# Side-chain replacements in a nanobody directed at a Pseudoalteromonas DUF1488 protein

The starting design was a 123-residue nanobody (VHH) that sat with CDR2 and CDR3 against an acidic, partly hydrophobic face of a DUF1488 domain-containing protein from Pseudoalteromonas. All structures and outcomes described here were computed predictions, and none was tested experimentally.

Target sequence: MNQSIIFVDRVEYDESTKRISFFAQVSGQLIRCFYLTNKSEKDAISDFESKKFDYEDIAESAIEDELYNDEGLIEVEELL

Starting design: EVQLVESGGGLVQAGGSLRLSCAASGFTVSSNLMGWYRQAPGKQRVVVASITRRGSEYYSNSVKGRFTISRDNAKNTVYLQMNSLKPEDTAVYYCAKLGFRPVGGPPDDFAYWGQGTQVTVSS

Structure prediction before any mutation:
């Protein structure tokens, strides 16, 4: 039986690390998916939202392959 | 075993066109994020185009409007149609199955590259 992957409505920007993060719930575990960006916070969030379904699809593929670490983290590549 | 074989490179004059092909085996291209990357002499390897599992296409600004990524799922093959070529497009072009890595974890062994195909654009 496959694990259920549910993306939550939450996006975070961390200026000190230049990370934009989005989140999935996988069998009760919260998985943080992030990428590095040189965009400002406003532009980074807007850009993520315009590509949200593609980012979630990429993350879903990685989660299905169990590519997250013991702390539930996955780095993905920023979409152009 | 995962294998990616690029072809279609060569020498072409500026303004010309080339079509690169990437035959994949050992996995399904339509189930993965696929991309074309290039590396010019003395430069870092950079992404020029990608196609998501859902079929969305993304392009670098330097190639947008000139290059088109596509795939043929029946042939398990990814293509890069390259039009209006410029000398700046000269590079080794690589097809890739994009890998992901756990932060602070072991190296990501799922990033796969072909051997690359040389594209040379003369003025």
């Amino acid at each position: 039986m496959n694990q259920s992957i549910i993306f939550v409505d939450r996006v975070e920007y961390d200026e000190s690390t230049k990370r934009i993060s989005f989140f999935a719930q996988v069998s009760g575990q919260l998985i943080r998916c992030f990428y590095l960006t040189n965009k400002s916070e406003k532009d980074a969030i807007s850009d993520f939202e315009s590509k949200k379904f593609d980012y979630e699809d990429i993350a879903e593929s990685a989660i299905e392959d169990e590519l997250y670490n013991d702390e539930g983290l996955i780095e993905v590549e920023e979409l152009l | 075993e995962v294998q990616l074989v690029e072809s279609g490179g060569g020498l072409v004059q500026a303004g010309g066109s080339l079509r690169l092909s990437c035959a994949a085996s050992g996995f399904t291209v339509s189930s993965n994020l696929m991309g074309w990357y290039r590396q010019a002499p003395g430069k870092q390897r950079v992404v020029v185009a990608s196609i998501t599992r859902r079929g969305s296409e993304y392009y670098s600004n330097s190639v947008k409007g000139r290059f088109t990524i596509s795939r043929d799922n029946a042939k398990n093959t990814v293509y890069l149609q390259m039009n209006s070529l410029k000398p700046e497009d000269t590079a080794v072009y690589y097809c890739a199955k994009l890998g992901f890595r756990p932060v602070g974890g072991p190296p990501d062994d799922f990033a796969y590259w072909g051997q690359g195909t040389q594209v040379t654009v003369s003025s």

Residues were numbered sequentially along each chain, not by an antibody scheme. In the binder's CDR2, Thr52, Ser56 and Tyr58 hydrogen-bonded to target Asp54, while Arg53 and Arg54 lay against target Asp57. In CDR3, Phe100 rested on a hydrophobic patch, and the backbone of Arg101 paired with that of target Glu75. Framework residues Tyr37 and Val47 reached target Glu77 and Leu80, respectively.

Each mutant was made from, and compared with, the parent sequence, meaning the best design up to that point. Residues not marked as the target's belong to the binder.

## 1. Arg54→Gly + Pro102→Ala

Arg54 lay against target Asp57, and Pro102 against target Leu67 and Asn69. The mutant scored about level with the parent sequence, which was retained. Gly54 only grazed target Asp57, and Ala102 still met target Asn69. Neither original side chain appeared essential in this background.

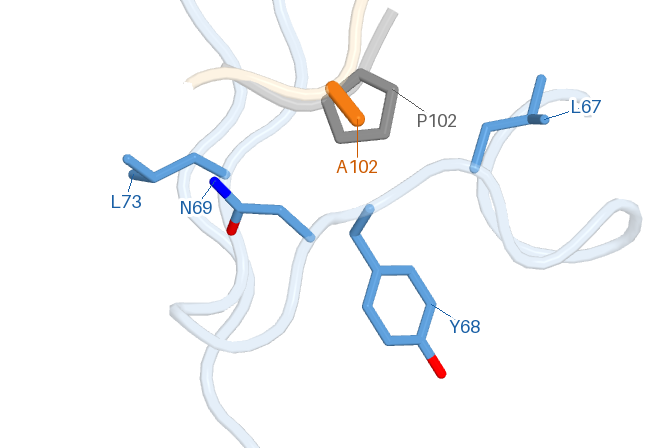
Pro102→Ala near target Leu67, Tyr68, Asn69 and Leu73, with the old side chain in gray, the new one in orange and target residues in blue. Each close-up shows one of several predicted models, with close polar atoms joined by dashes; some don't hold up in repeat predictions, and the text doesn't count them.

## 2. Thr52→Asp + Arg54→Ser

In CDR2, Thr52 hydrogen-bonded to target Asp54 and Arg54 touched target Asp57. This pair scored far below the parent sequence, and the binder could not be placed reliably. Since losing Arg54 had been tolerated in mutant 1, the likelier cause was Asp52, which would bring a carboxylate up against that of target Asp54.

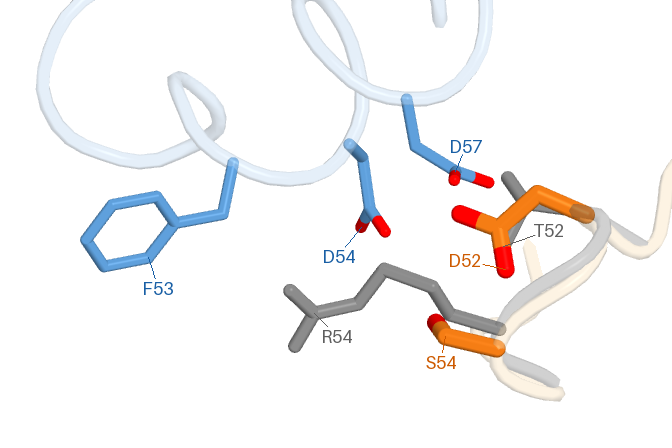
Thr52→Asp + Arg54→Ser, laid onto the pose of the parent sequence, with target Phe53, Asp54 and Asp57.

## 3. Tyr58→Lys + Leu98→Tyr

Tyr58 hydrogen-bonded to target Asp54 and rested against target Lys51, Leu79 and Leu80; Leu98 in CDR3 touched target Glu77. The mutant scored below the parent sequence. No dependable complex emerged. Lysine may have been a poor substitute for a ring lying among leucines and another lysine, although the bulkier Tyr98 could also have contributed.

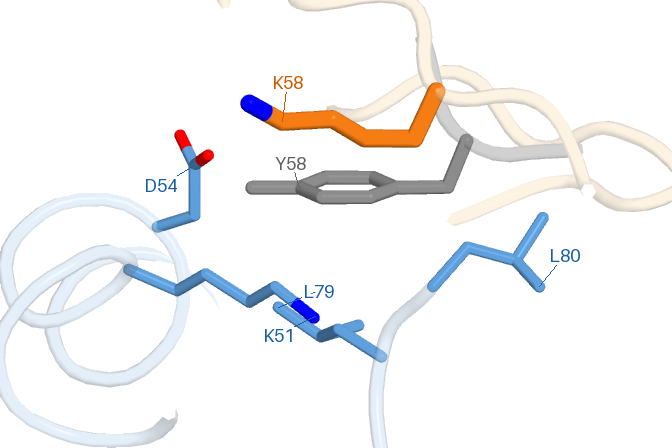
Tyr58→Lys with target Lys51, Asp54, Leu79 and Leu80.

## 4. Pro102→Ala + Val103→Ile

Pro102 contacted target Leu67 and Asn69, while Val103 met target Phe34 and Leu73 and made a backbone hydrogen bond to target Asn69. The score was essentially unchanged, and the parent sequence stood. Ala102 made only glancing contacts, and Ile103 kept just the contact with target Leu73, suggesting some latitude in this stretch of CDR3.

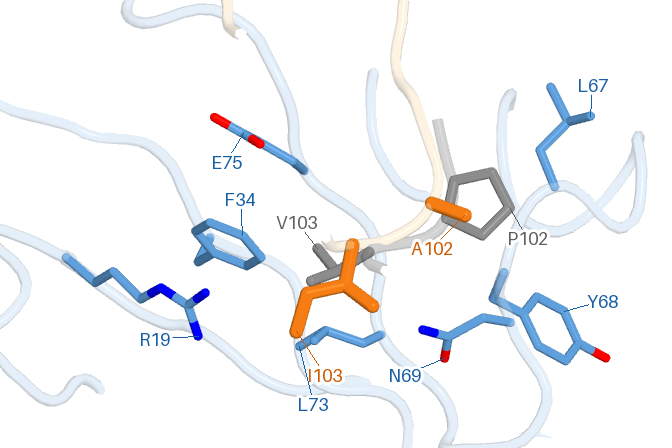
Pro102→Ala + Val103→Ile among target residues including Phe34, Leu67, Asn69 and Leu73.

## 5. Tyr58→Val + Phe100→Ser

Tyr58 spanned target Lys51, Asp54, Leu79 and Leu80, and Phe100 covered the patch formed by target Ile58, Ala62, Leu67 and Val76. The resulting design scored far below the parent sequence, with its position on the target uncertain. Removing an aromatic ring from both CDR2 and CDR3 probably left too little buried surface.

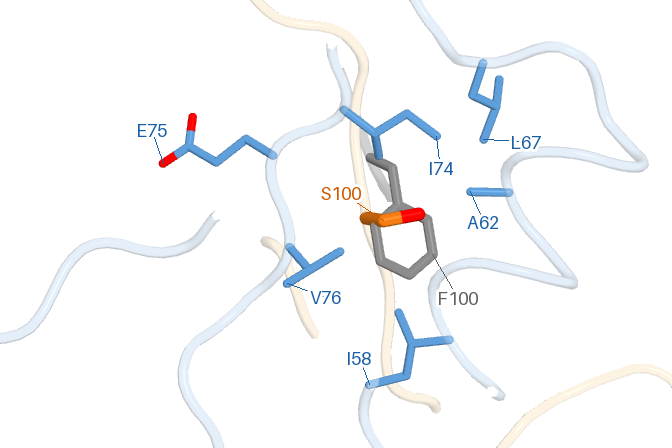
Phe100→Ser with the target surface around Ile58, Ala62, Leu67 and Val76.

## 6. Ser56→His + Phe100→Tyr

Ser56 hydrogen-bonded to target Asp54, and Phe100 made purely nonpolar contacts on the patch. This mutant scored above the parent sequence and took its place. His56 kept the hydrogen bond and also leaned on target Asp54. Tyr100 stayed on the patch, exchanged target Ile58 for Ser61 and hydrogen-bonded to target Asp65, while Gly99 gained backbone pairing with target Glu77. Either replacement could have helped, histidine by covering more surface or tyrosine by reaching the patch's polar rim.

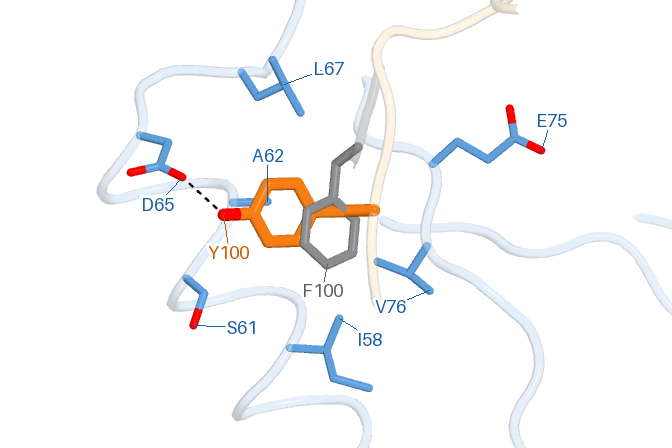
Phe100→Tyr with target residues including Ser61, Ala62, Asp65, Leu67 and Val76.

## 7. Arg54→Gly + Tyr100→Phe

Arg54 now touched target Phe53 and formed a salt bridge with target Asp57; Tyr100 hydrogen-bonded to target Asp65. Together the replacements scored below the parent sequence. Phe100 occupied the patch without that bond, Gly54 scarcely reached target Asp57, and Thr52 lost its hydrogen bond to target Asp54. The loss of polar contacts in both loops was a plausible cause.

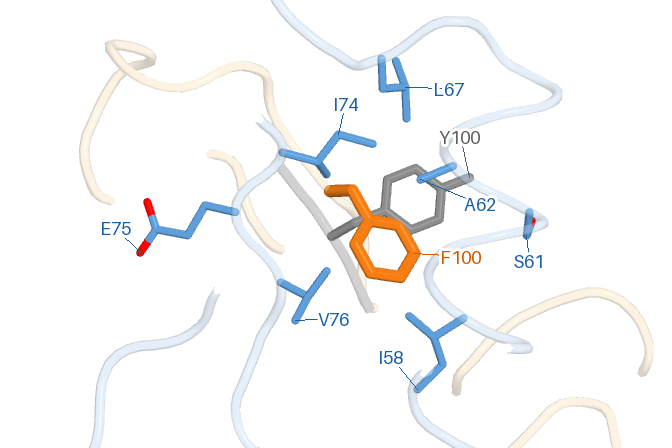
Tyr100→Phe and the target region around Ile58, Ala62, Leu67, Ile74 and Val76.

## 8. Gly99→Ser + Tyr100→Phe

Gly99 paired with the backbone of target Glu77, next to the Tyr100 link to target Asp65. The score fell below that of the parent sequence. Ser99 made no lasting contact, Phe100 met target Ile58, Ala62 and Val76, and the salt bridges from Arg54 to target Asp57 and from Arg101 to target Glu75 disappeared. A side chain at position 99 may have hindered backbone pairing, though its effect was not separable from the loss of the hydroxyl.

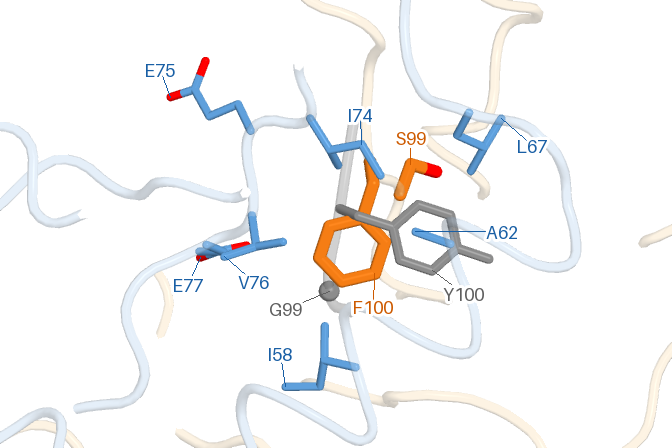
Gly99→Ser + Tyr100→Phe with target residues including Ile58, Ala62, Val76 and Glu77.

## 9. Leu33→Ile + Phe110→Met

Leu33 in CDR1 touched target Ile58 and Leu79, and Phe110 in CDR3 lay along target Glu75, Val76 and Glu77. The mutant scored far below the parent sequence and gave no trustworthy docking geometry. Both new residues were hydrophobic, so shape probably mattered at one or both sites.

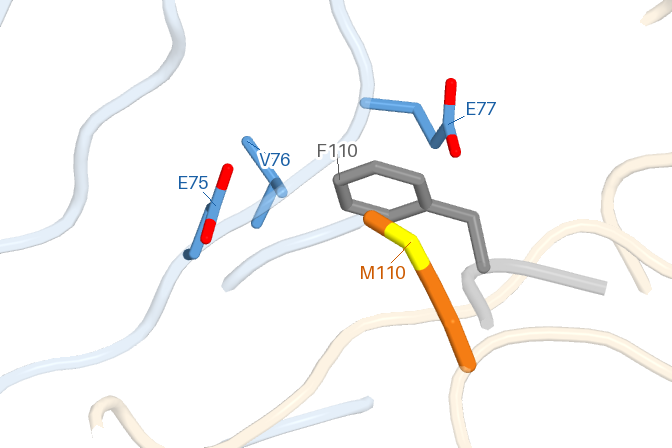
Phe110→Met with target Glu75, Val76 and Glu77.

## 10. Tyr100→Phe + Phe110→Leu

Tyr100 joined the hydrophobic patch to target Asp65, while Phe110 covered target Glu75 through Glu77. This combination scored below the parent sequence. Phe100 kept only nonpolar contacts, Leu110 had no persistent partner, and the Thr52 hydrogen bond to target Asp54 was lost. Leucine may have lacked the reach of the ring at position 110.

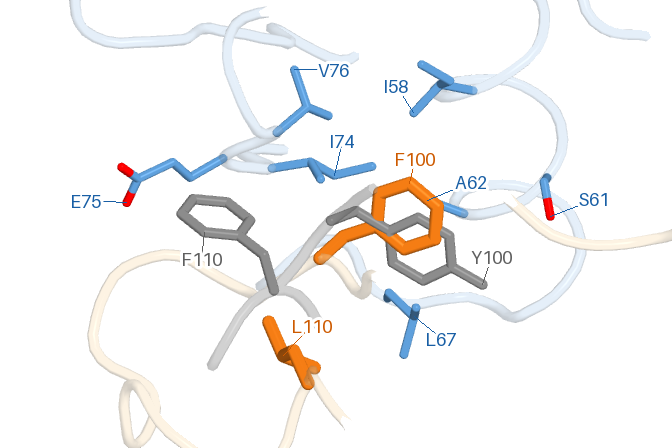
Tyr100→Phe + Phe110→Leu with target residues including Ile58, Leu67, Glu75 and Val76.

## 11. Tyr58→Glu + Tyr100→Leu

Both tyrosines combined nonpolar contacts with a hydrogen bond, Tyr58 to target Asp54 and Tyr100 to target Asp65. Replacing them gave a score far below that of the parent sequence, and the arrangement of the complex was unresolved. Beyond the loss of both rings, Glu58 would probably have been repelled by target Asp54.

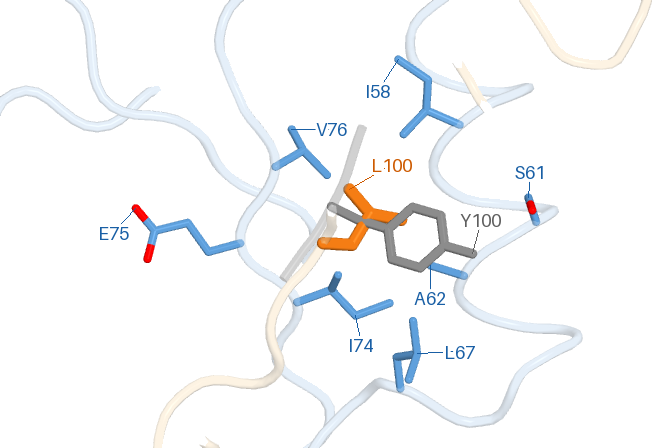
Tyr100→Leu with the target surface around Ser61, Ala62, Leu67 and Val76.

## 12. Arg54→Tyr + Val103→Glu

Arg54 bridged to target Asp57 beside target Phe53, and Val103 sat against target Phe34, Leu73 and Ile74. The mutant scored below the parent sequence. Tyr54 kept its neighbors without the charge pairing, while Glu103 formed a salt bridge with target Arg19. That gain apparently did not offset the losses, which included the hydrogen bonds from Thr52 to target Asp54 and from Gly99 to target Glu77.

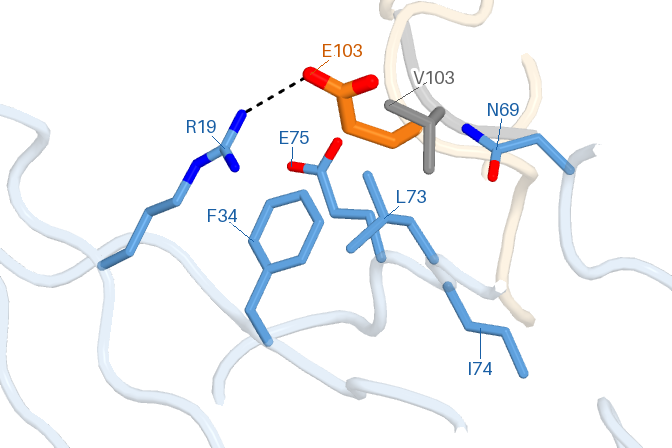
Val103→Glu among target residues including Arg19, Phe34, Leu73 and Ile74.

## 13. Tyr100→Leu + Gly104→Arg

Tyr100 contacted target Ser61, Ala62, Asp65, Leu67 and Val76, whereas Gly104 had no regular partner. The pair scored below the parent sequence. Arg104 found a salt bridge with target Glu71, but Leu100 reached only target Ala62 and Leu67, and Thr52 and Gly99 lost their hydrogen bonds. Again, a peripheral charge pair seemed not to compensate for a disturbed center.

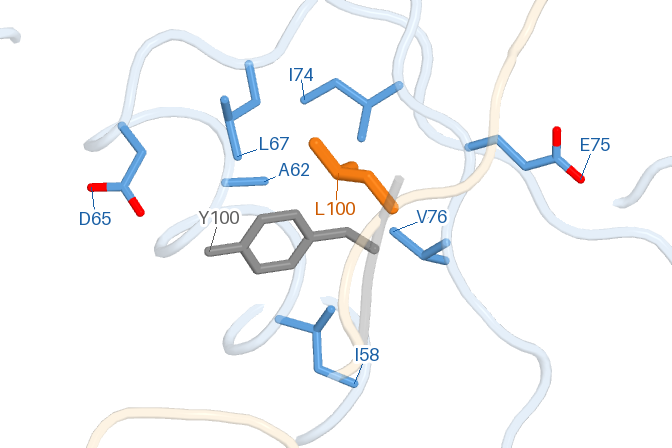
Tyr100→Leu with target residues including Ala62, Asp65, Leu67 and Val76.

## 14. His56→Arg + Phe110→Tyr

His56 hydrogen-bonded to target Asp54, and Phe110 rested on target Glu75 through Glu77. With these replacements the design scored below the parent sequence. Arg56 formed a salt bridge with target Asp54, but Thr52 lost its bond to that residue, and Tyr110 made no consistent contact. Arginine may have competed with Thr52, or the added hydroxyl may have displaced the ring at position 110.

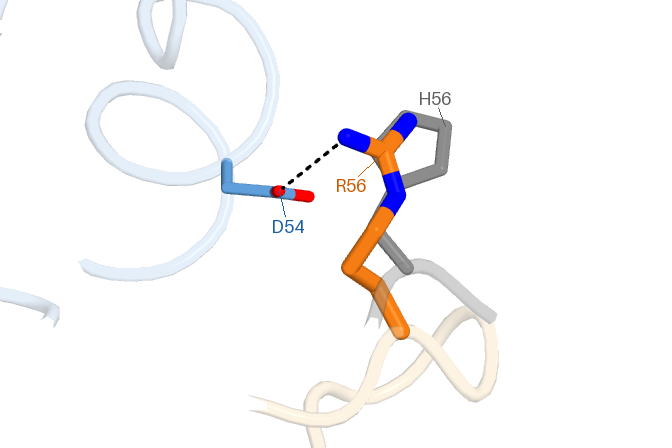
His56→Arg with target Asp54.

## 15. Arg54→Tyr + His56→Asn

Arg54 paired with target Asp57, and His56 with target Asp54. The mutant scored below the parent sequence. Tyr54 touched target Phe53 and hydrogen-bonded to target Asp57, and Asn56 reproduced the histidine's contacts. Apart from the missing salt bridge, the contacts offered little explanation.

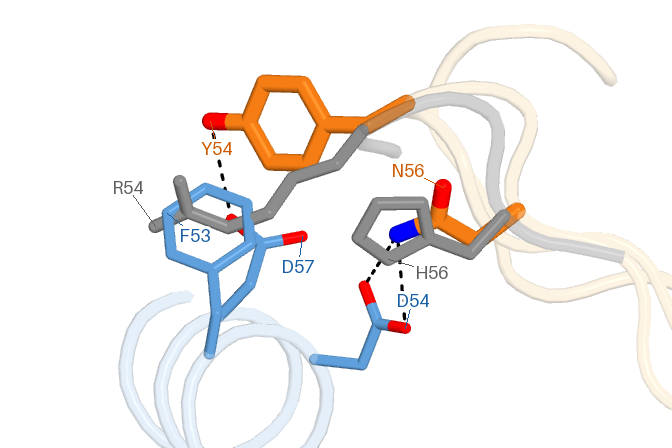
Arg54→Tyr + His56→Asn with target Phe53, Asp54 and Asp57.

## 16. Arg53→Lys + Tyr100→Ala

Arg53 lay against target Asp57 and formed a salt bridge with target Glu60; Tyr100 covered the patch and bonded to target Asp65. This design scored above the parent sequence and was carried forward. Lys53 only brushed target Asp57, and Ala100 touched just target Val76. These sparser contacts did not explain the gain, but a ring at position 100 was evidently dispensable in this background.

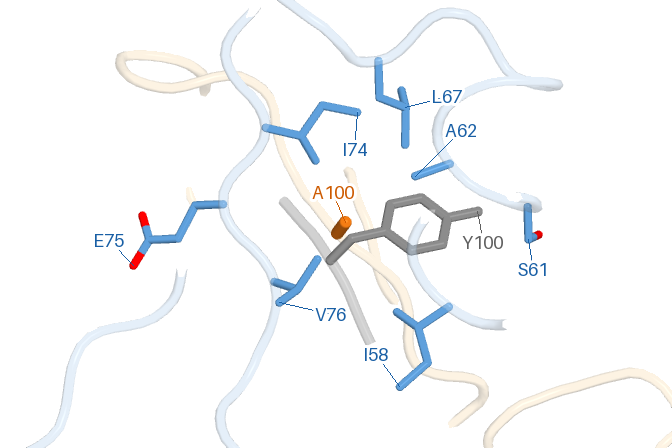
Tyr100→Ala and the target region around Ser61, Ala62, Leu67 and Val76.

## 17. Thr52→His + Val103→Ile

Thr52 hydrogen-bonded to target Asp54, while Val103 met target Phe34 and Leu73 and made a backbone hydrogen bond to target Asn69. The score dropped far below that of the parent sequence, and no reliable placement was found. Because Ile103 had been tolerated in mutant 4, suspicion fell on His52, whose ring was probably too large for the threonine's site.

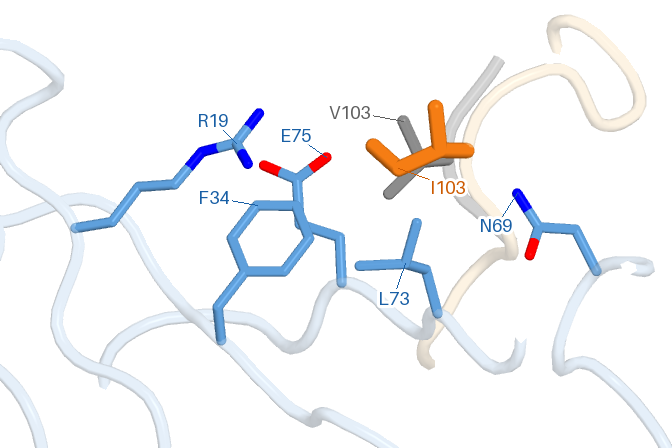
Val103→Ile with target Arg19, Phe34, Asn69, Leu73 and Glu75.

## 18. Leu98→Ala + Ala100→Tyr

Leu98 only skimmed target Glu77, and Ala100 touched target Val76. The mutant scored above the parent sequence and replaced it. Ala98 remained marginal, whereas Tyr100 spread over target Ile58, Ser61, Ala62, Leu67 and Val76 and hydrogen-bonded to target Asp65. Lys97 gained a salt bridge with the same aspartate, Tyr37 settled against target Glu77, and Lys53 against target Asp57. Refilling the patch probably helped, and the smaller Ala98 may have let CDR3 seat better, but neither effect was isolated.

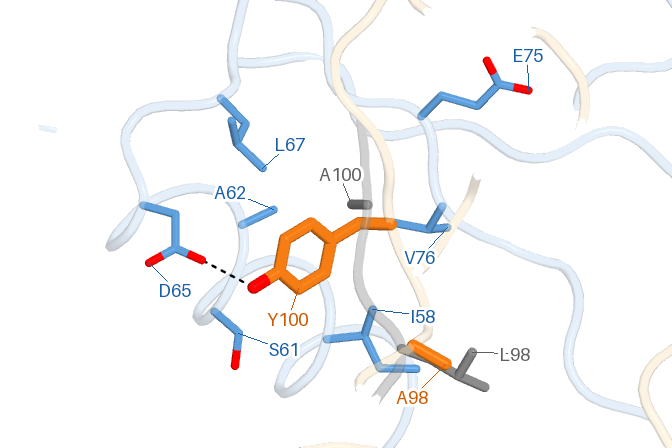
Leu98→Ala + Ala100→Tyr with target residues including Ile58, Ser61, Asp65, Leu67 and Val76.

## 19. Gly99→Lys + Phe110→Ile

Both residues met target Glu77, Gly99 through backbone pairing and Phe110 by lying against it. The result scored below the parent sequence. Lys99 lost the pairing and merely grazed target Glu75 through Glu77, while Ile110 shifted to target Leu67. Pro102 gained contacts with target Leu67 and Asn69, but Tyr100 left target Ser61. As with Ser99, a side chain seemed to obstruct the backbone's approach, even with a charge complementary to the target.

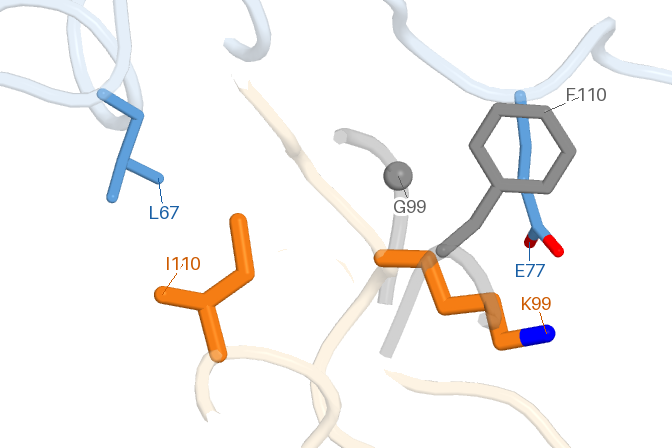
Gly99→Lys + Phe110→Ile, with the earlier binder laid onto the new pose, beside target Leu67 and Glu77.

## The best design and what the predictions favored

Mutant 18 was the best overall. It carried Arg53→Lys + Ser56→His + Leu98→Ala + Phe100→Tyr, scored far above the starting design and had a confidently predicted interface.

Final design: EVQLVESGGGLVQAGGSLRLSCAASGFTVSSNLMGWYRQAPGKQRVVVASITKRGHEYYSNSVKGRFTISRDNAKNTVYLQMNSLKPEDTAVYYCAKAGYRPVGGPPDDFAYWGQGTQVTVSS

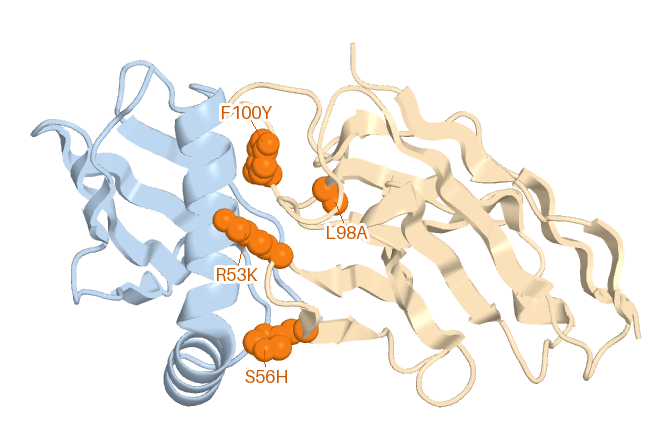
The whole final complex, with the target in pale blue, the binder in pale orange and side chains that differ from the start as orange spheres.

Because replacements came in pairs, preferences at single positions remained inferences. In CDR2, the predictions favored hydrogen-bond donors around target Asp54: a compact Thr52, His56, and Tyr58, whose ring also covered target Leu79 and Leu80. Basic residues at positions 53 and 54 suited target Asp57, although Arg54 was dispensable in the starting background.

In CDR3, they favored Gly99, with backbone pairing from it and Arg101 to target Glu77 and Glu75, and a nonpolar residue at position 103 against target Leu73. Tyr100 served both the hydrophobic patch and target Asp65 in the best design, although alanine there had also advanced alongside Lys53. Leu33 and Phe110 appeared best left in place, while positions 98 and 102 accepted alanine.

The predictions disfavored mutants with acidic residues facing target Asp54, bulk at position 52, no ring at position 58, a side chain at position 99 or any tested substitute for Phe110. They also argued against gaining peripheral salt bridges at the expense of the central hydrogen bonds.